# A Helical Minibinder for a Bacteroidota Rieske Domain-Containing Protein

Target sequence: MFLSCSDNSNEYDQILPNVSVEETIFLNNPEYLDLQIVGGWAYSKGGISGIVVYHSGIDSYVAFERAAPHIRPKACSQMYVKDGLIMICPCDDSRFSILDGAPLTDGIRYAAKQYRVVVLGNTLRITNY

Starting binder sequence: QEFRDFGPYSEAQLAKGEARLRRFREVREAMRGHAESPIGRRLKAATEDLERYLAHVRRQIAAQ

Backbone model:
């Protein structure tokens, strides 16, 4: 089995390419003002097909890869945000929670790929290391 | 509780936040049969955090 003795990162490796991620978000930039208040979100560059950034709690942010985790990347597999709460893959209408990346569609065993976020003053650093 | 302060906040930011809270409450109402599910609990926590944060934003704007 190609994934025997593997963890979740090996499952992603079979579907999503590994790309270097290092993005900086300036929270006072007009493009990102929605991120200043809890529950706000924005798209960022980087990753495979872009990144969704979400202000998830009082002092916390999460970042997810926009390429749906269960589909080899292509135009329809770039997820978009609906209602500020759901990421949707146009290929198959699969749904993922922006809150934790969990799949909401039956039969999907992958969560949205999550990147590390560090808060530094009024900036966010998004990395895959 | 301590909030990260990006102030000054604008009335436009407050209005967007209040619309977001209304939307979260609408989604929670639509999902009330699943309130005890993992996503239902996370949505409840997110809604409560947004409520607290908007109270902070309102106080900051009022103090300007």
């Amino acid at each position: 089995m190609f994934l025997s003795c593997s963890d979740n990162s090996n499952e992603y490796d079979q579907i999503l390419p590994n790309v270097s991620v290092e993005e900086t978000i300036f929270l006072n930039n007009p493009e990102y003002l929605d991120l200043q208040i809890v529950g706000g979100w924005a798209y960022s560059k980087g990753g495979i097909s872009g990144i969704v950034v979400y202000h998830s709690g009082i002092d916390s942010y999460v970042a997810f890869e926009r390429a749906a985790p269960h589909i080899r990347p292509k135009a329809c597999s770039q997820m978009y945000v609906k209602d500020g709460l759901i990421m949707i893959c146009p290929c198959d209408d699969s749904r993922f929670s922006i809150l934790d990346g969990a799949p909401l569609t039956d039969g999907i065993r992958y969560a949205a790929k999550q990147y590390r976020v560090v808060v530094l003053g009024n900036t966010l650093r998004i990395t895959n290391y | 509780q301590e909030f990260r302060d990006f102030g000054p906040y604008s009335e436009a930011q407050l209005a967007k936040g209040e619309a977001r809270l209304r939307r979260f409450r609408e989604v929670r109402e639509a999902m009330r049969g699943h309130a005890e599910s993992p996503i239902g609990r996370r949505l409840k926590a997110a809604t409560e955090d947004l409520e607290r944060y908007l109270a902070h934003v309102r106080r900051q704007i009022a103090a300007q």

The site on this Rieske domain-containing protein centers on target residues Q36, I37, V38 and G39. Around them the target offers nonpolar L27, I58, L85 and L99 and acidic D34, D83 and D100. The binder meets this surface with an N-terminal loop and two helices.

All structures and binding effects here are computed, and none has been tested experimentally. Each variant is made from the best design so far, the incumbent, and compared with it.

## The loop and the helix faces

The first variant changes R to H at position 20, in helix 1, and R to N at position 42, in helix 2. R20 hydrogen-bonds to the backbone of target I37, V38 and G39, while R42 forms a salt bridge with target D100. Scoring the pair suggests far poorer predicted binding, and it is discarded. The complex cannot be modeled reliably. The shorter side chains may fail to reach the arginines' partners, though their effects cannot be separated.

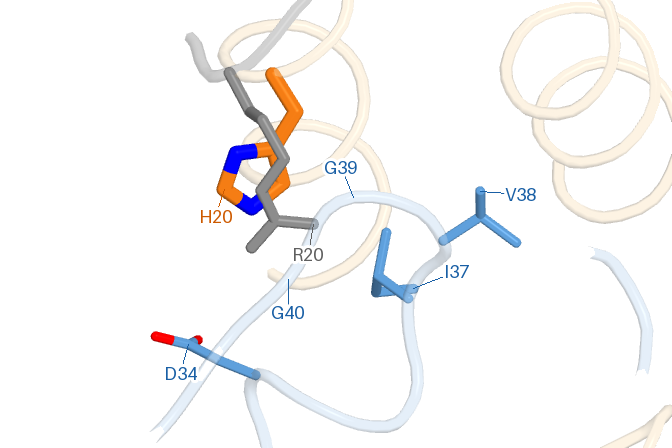
R to H at position 20, with the old side chain gray, the new one orange, and target D34 and I37 through G40 blue. In every panel, a dashed line is a polar contact in that particular model; some don't hold up in repeat predictions, and the text doesn't count them.

Next come F to S at loop position 6 and R to N at position 23, in helix 1. F6 rests against target L27, Q36 and N122, and R23 pairs with target D83 near the like-charged K82. Carrying both, the binder is expected to be much weaker than the incumbent, which stays. Its placement becomes uncertain, perhaps for want of the aromatic ring, the salt bridge or both.

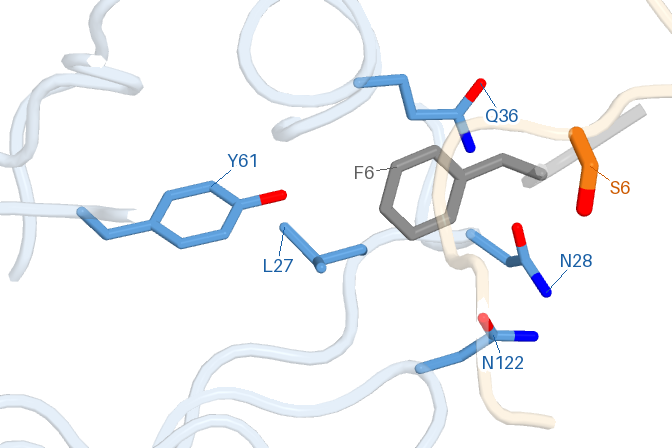
F to S at position 6, laid onto the earlier design's pose, near target L27, Q36 and N122.

Another variant changes Q to Y at position 13, in helix 1, and L to M at position 54, in helix 2. Q13 hydrogen-bonds to target Q36, and L54 grazes target I37. The predicted change in binding is a decrease, so neither is kept. Y13 lies against target L33, Q36 and I37, while binder Y53 loses its bond to the target Q36 backbone. The added packing apparently does not repay the disturbed hydrogen bonding.

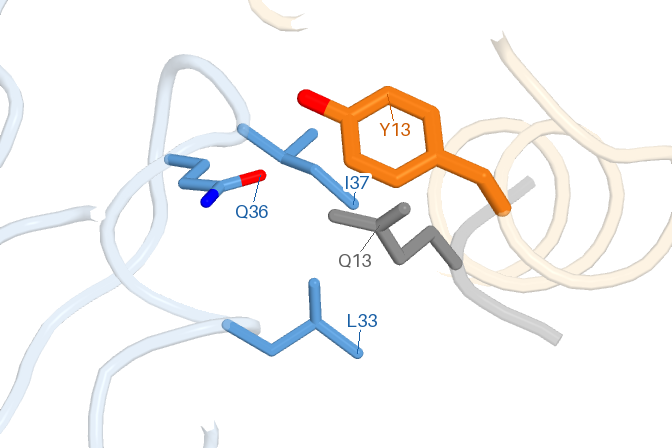
Q to Y at position 13, with target L33, Q36 and I37.

In helix 2, I to L at position 39 alters a residue that contacts target L104. Modeling suggests essentially unchanged binding, and I39 stays. The leucine only brushes target S97, L99 and L104, so close packing here may contribute little.

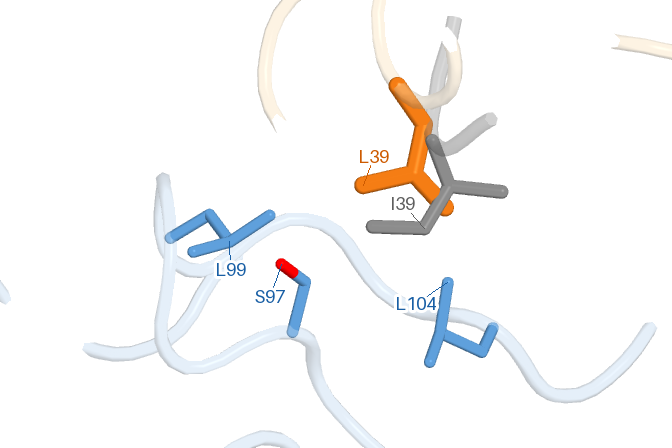
I to L at position 39, with target S97, L99 and L104.

The same helix now takes R to L at position 42 and V to W at position 57. R42 lies along target L99 and pairs with D100, while V57 touches target I37. With these replacements the binder is predicted to be weaker, and the incumbent stands. L42 keeps the packing without the salt bridge, and W57 finds no new partner. Lost charge pairing is a plausible cause, as is the tryptophan's bulk.

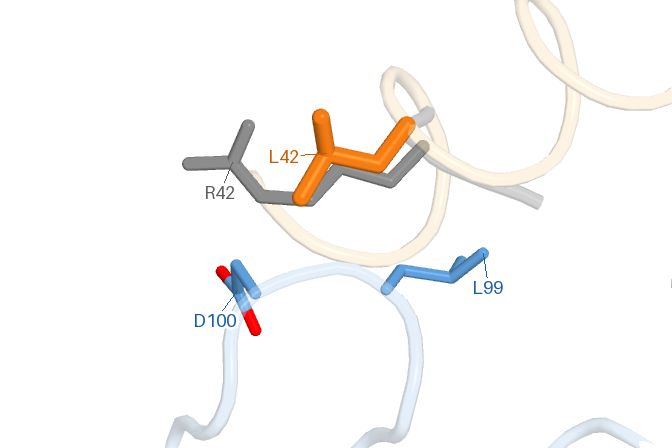
R to L at position 42, with target L99 and D100.

F to Y at loop position 3 is combined with F to V at position 24, in helix 1. F3 contacts target I58, and F24 covers target G39 and L85. The computed effect is a large decrease in binding, and both are dropped. No dependable bound structure emerges. Valine may be too short to cover the backbone exposed at a glycine, although the new tyrosine hydroxyl could also interfere.

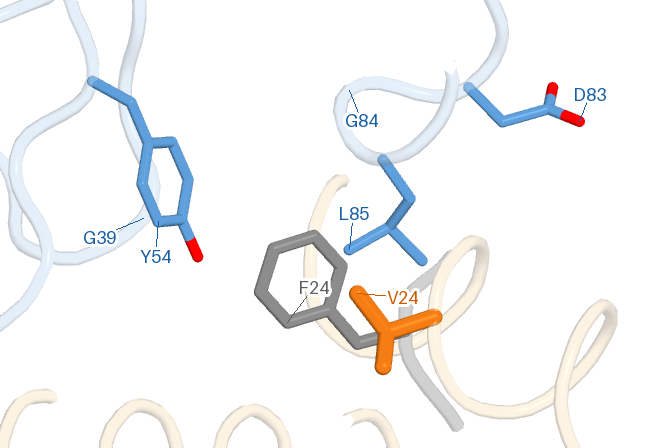
F to V at position 24, with target G39, Y54, D83, G84 and L85.

## The middle of helix 2

R to M at position 52 removes a charged side chain that only skims target I58. Scoring predicts about the same binding, so R52 remains. Methionine makes no lasting contact, consistent with a position at the margin of the interface.

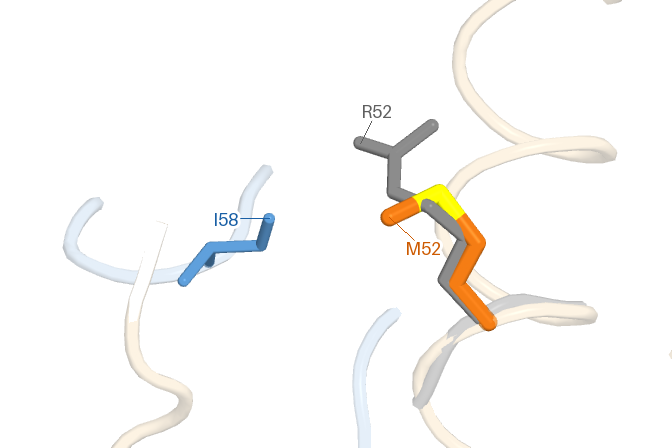
R to M at position 52, with target I58.

The next variant changes L to M at position 43 and Y to W at position 53. L43 contacts target L85, while Y53 meets target I37, V38 and H55 and hydrogen-bonds to the Q36 backbone. Carrying these, the binder is modeled as weaker than the incumbent and is set aside. M43 additionally reaches target L99, but W53 retains only target I37 and V38, and binder V57 loses its packing. The larger ring may fit poorly, though its effect is not isolated.

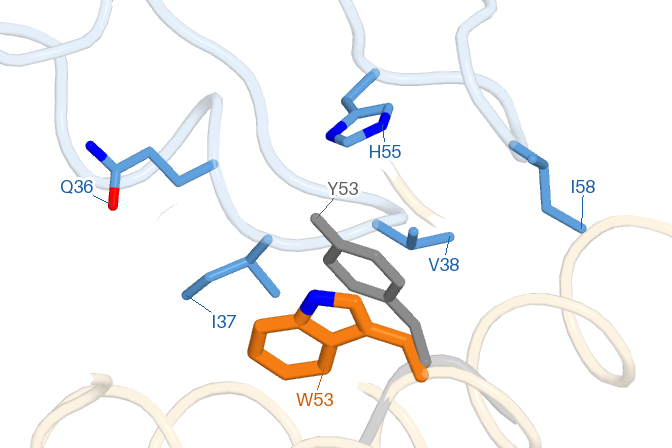
Y to W at position 53, with target Q36, I37, V38 and H55.

A to L at position 46 enlarges a residue that scarcely reaches target V38, Y54 and L99. Predicted binding increases, and this variant becomes the incumbent. L46 settles against target V38, Y54 and S56, and binder D49 gains a hydrogen bond to the target I58 backbone. The leucine probably fills space that alanine leaves empty.

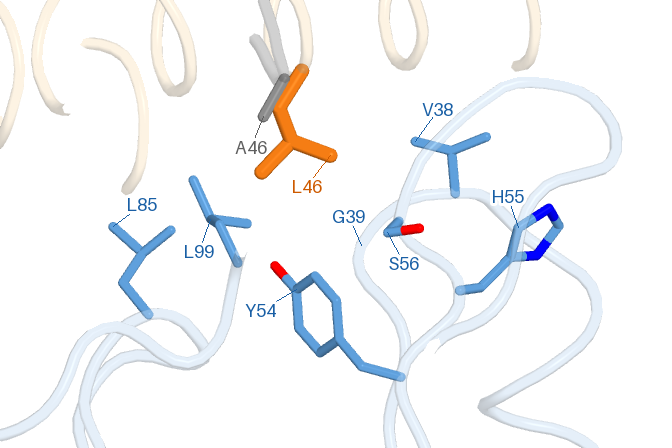
A to L at position 46, with target V38, Y54, S56 and L99.

On that background come Y to Q at position 53 and H to E at position 56. In the incumbent, Y53 contacts target I37, V38 and H55 with no hydrogen bond, and H56 has no regular partner. Modeling suggests better binding, and both replacements are carried forward. Q53 hydrogen-bonds to the backbone of target Q36 and V38, whereas E56 remains unengaged. An amide can both donate and accept hydrogen bonds, making Q53 the likelier contributor, though the new charge at 56 could matter.

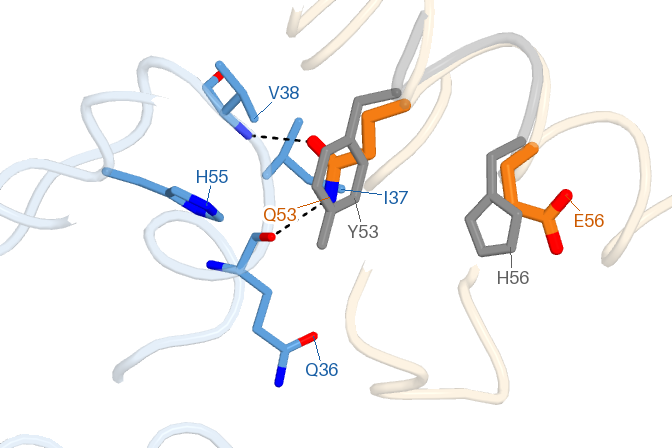
Y to Q at position 53 and H to E at position 56, with target Q36, I37, V38 and H55.

L to M at position 50 puts a more flexible chain where leucine meets target V38. The binder is expected to be no different in strength, and L50 stays. M50 also reaches target G39, while binder R20 trades its backbone bonds at target I37 and V38 for bonding at G39. These gains and losses may cancel.

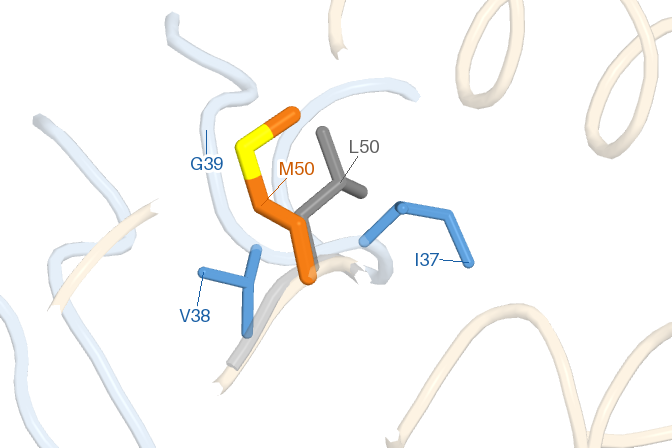
L to M at position 50, with target I37, V38 and G39.

D to N at loop position 5 accompanies L to V at position 46. D5 has no persistent contact, and L46 touches target V38, Y54 and S56. The computed change is an increase in binding, giving a new incumbent with both. N5 stays free and V46 keeps only target S56. Elsewhere, binder R4 and L54 gain packing on target G121 and I37, respectively, while binder D49 releases target I58. Valine may let the helix seat differently, or removing a negative charge may help near an acidic site; the contacts do not settle which.

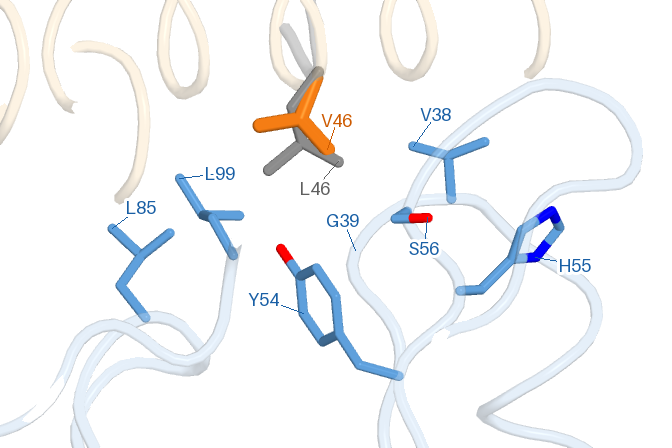
L to V at position 46, with target V38, Y54, S56 and L99.

R to Y at position 52 puts a ring in place of the arginine that grazes target I58. Scoring suggests little change in predicted binding, and the incumbent is retained. Binder F3 gains contact with target H55 and G57, but Y52, like methionine before it, finds no stable partner. The position appears tolerant.

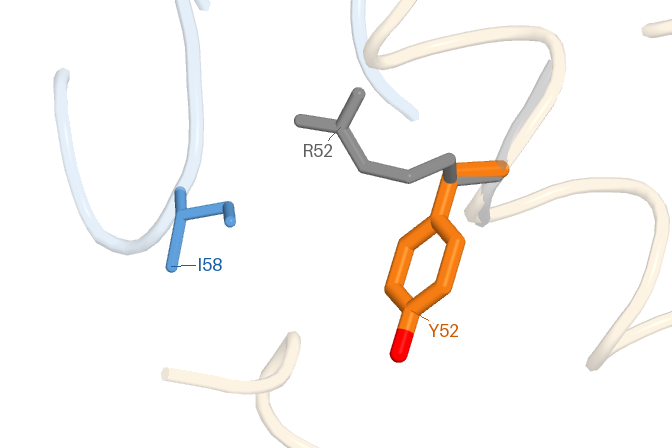
R to Y at position 52, with target I58.

## Around target residues 34 to 40

One variant changes F to E at position 6 and Q to I at position 53. F6 sits against target L27, Q36 and N122, while Q53 bonds to the backbone of target Q36 and V38. Carrying both, the binder is predicted to be far weaker, and neither is adopted. The model cannot place it with confidence. Burying a charge where the ring lay could be costly, and isoleucine's side chain cannot hydrogen-bond.

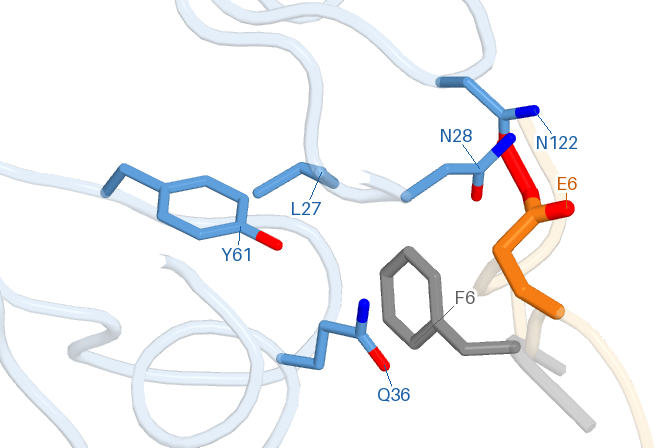
F to E at position 6, with target L27, N28, Q36, Y61 and N122.

Q to K at position 53 replaces the same backbone-binding amide, while V to A at position 57 trims a marginal contact with target I37. Computed binding falls sharply, leaving the incumbent in place. There is no trustworthy arrangement to inspect. Lysine can donate hydrogen bonds but cannot accept them, which may make it a poor substitute; the alanine may also contribute.

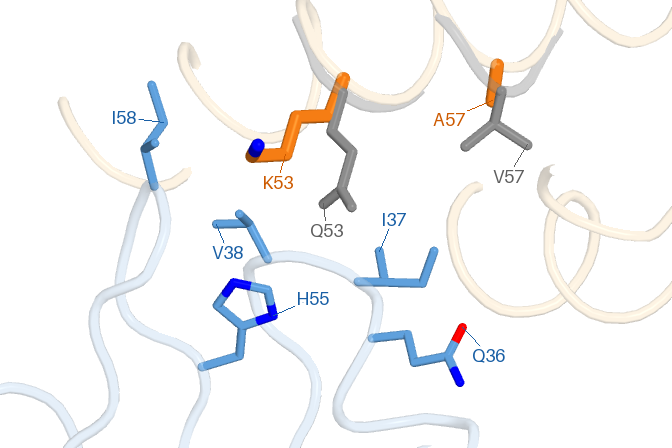
Q to K at position 53 and V to A at position 57, with target Q36, I37 and V38.

Q to I at position 53 is now paired with L to V at position 54. Both original residues contact target I37. Modeling suggests far poorer binding, and the pair is rejected. The bound position is again unresolved. Besides removing the amide, the variant puts beta-branched residues side by side, which may destabilize helix 2.

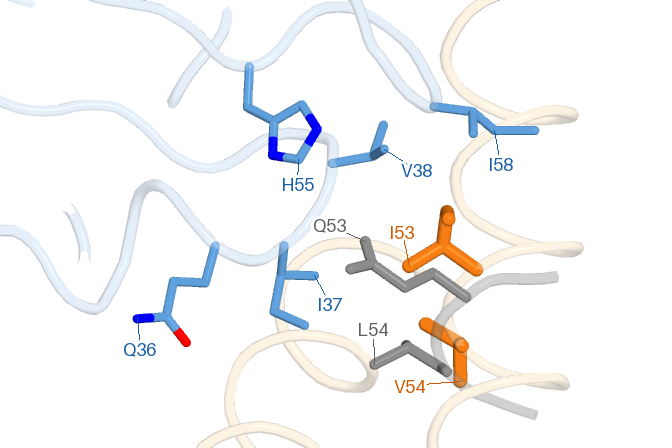
Q to I at position 53 and L to V at position 54, with target Q36, I37 and V38.

K to A at position 16, in helix 1, comes with Q to V at position 53. K16 forms a salt bridge with target D34, and Q53 holds the target backbone. The resulting binder is expected to be weaker than the incumbent, which stays. A16 loses touch with the target, V53 makes only glancing contacts, and binder R23 loses its salt bridge to target D83. Any of these polar losses could explain the decline.

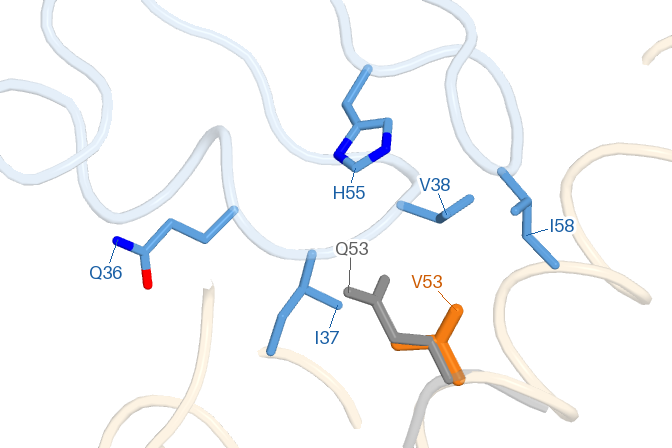
Q to V at position 53, with target Q36, I37, V38 and I58.

K to Y at position 16 changes the partner of target D34 on its own. The predicted change in binding is negligible, so K16 remains. Y16 lies against target D34, I37 and G40, and binder R20 shifts its backbone bonds to target G39, D83 and G84. Packing seems able to stand in for this salt bridge.

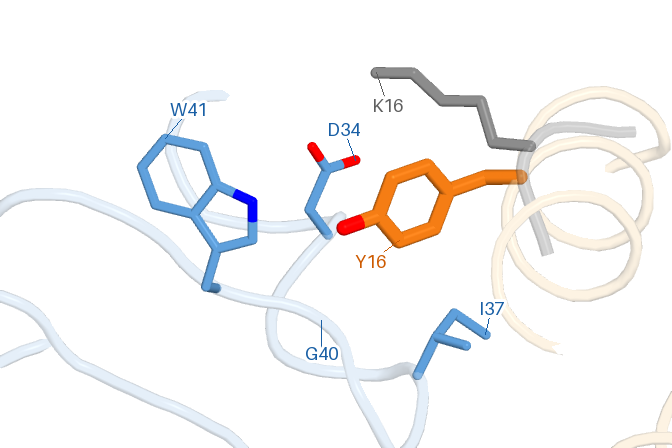
K to Y at position 16, with target D34, I37, G40 and W41.

## The whole interface

The best design overall is: QEFRNFGPYSEAQLAKGEARLRRFREVREAMRGHAESPIGRRLKAVTEDLERQLAEVRRQIAAQ

It carries D to N at position 5, A to V at position 46, Y to Q at position 53 and H to E at position 56. Its interface is modeled with confidence, and its predicted binding is far better than that of the start.

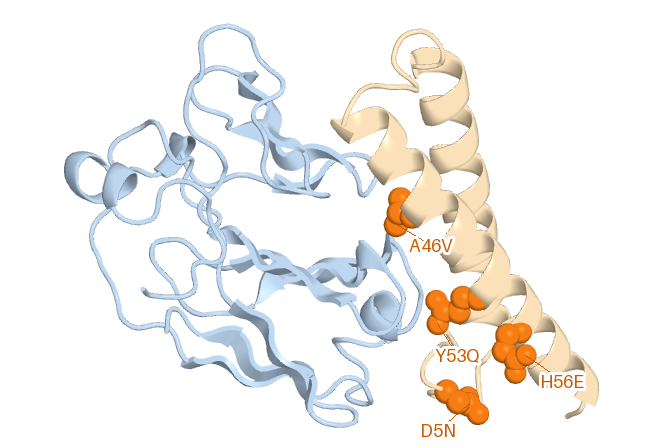
The final complex, with the target pale blue, the binder pale orange and the side chains that differ from the start as orange spheres.

The predictions favor a binder that hydrogen-bonds to the target backbone from Q36 to V38, using glutamine at position 53 and arginine at 20. Around these lie nonpolar binder residues: F3 and F6 in the loop, F24, V27 and L43 over target L85, L50 on target V38, L54 on target I37, and valine or leucine at 46. Binder Q13 bonds to target Q36, and binder K16, R23 and R42 pair with target D34, D83 and D100, respectively.

The models tolerate tyrosine at binder position 16, leucine at 39, methionine at 50, and methionine or tyrosine at 52. They disfavor variants that replace Q53 with lysine or a beta-branched residue, remove the rings at 6 or 24, or give up the arginines at 20, 23 or 42. Each of these cautions rests on paired replacements, so the cost of any single change remains an inference.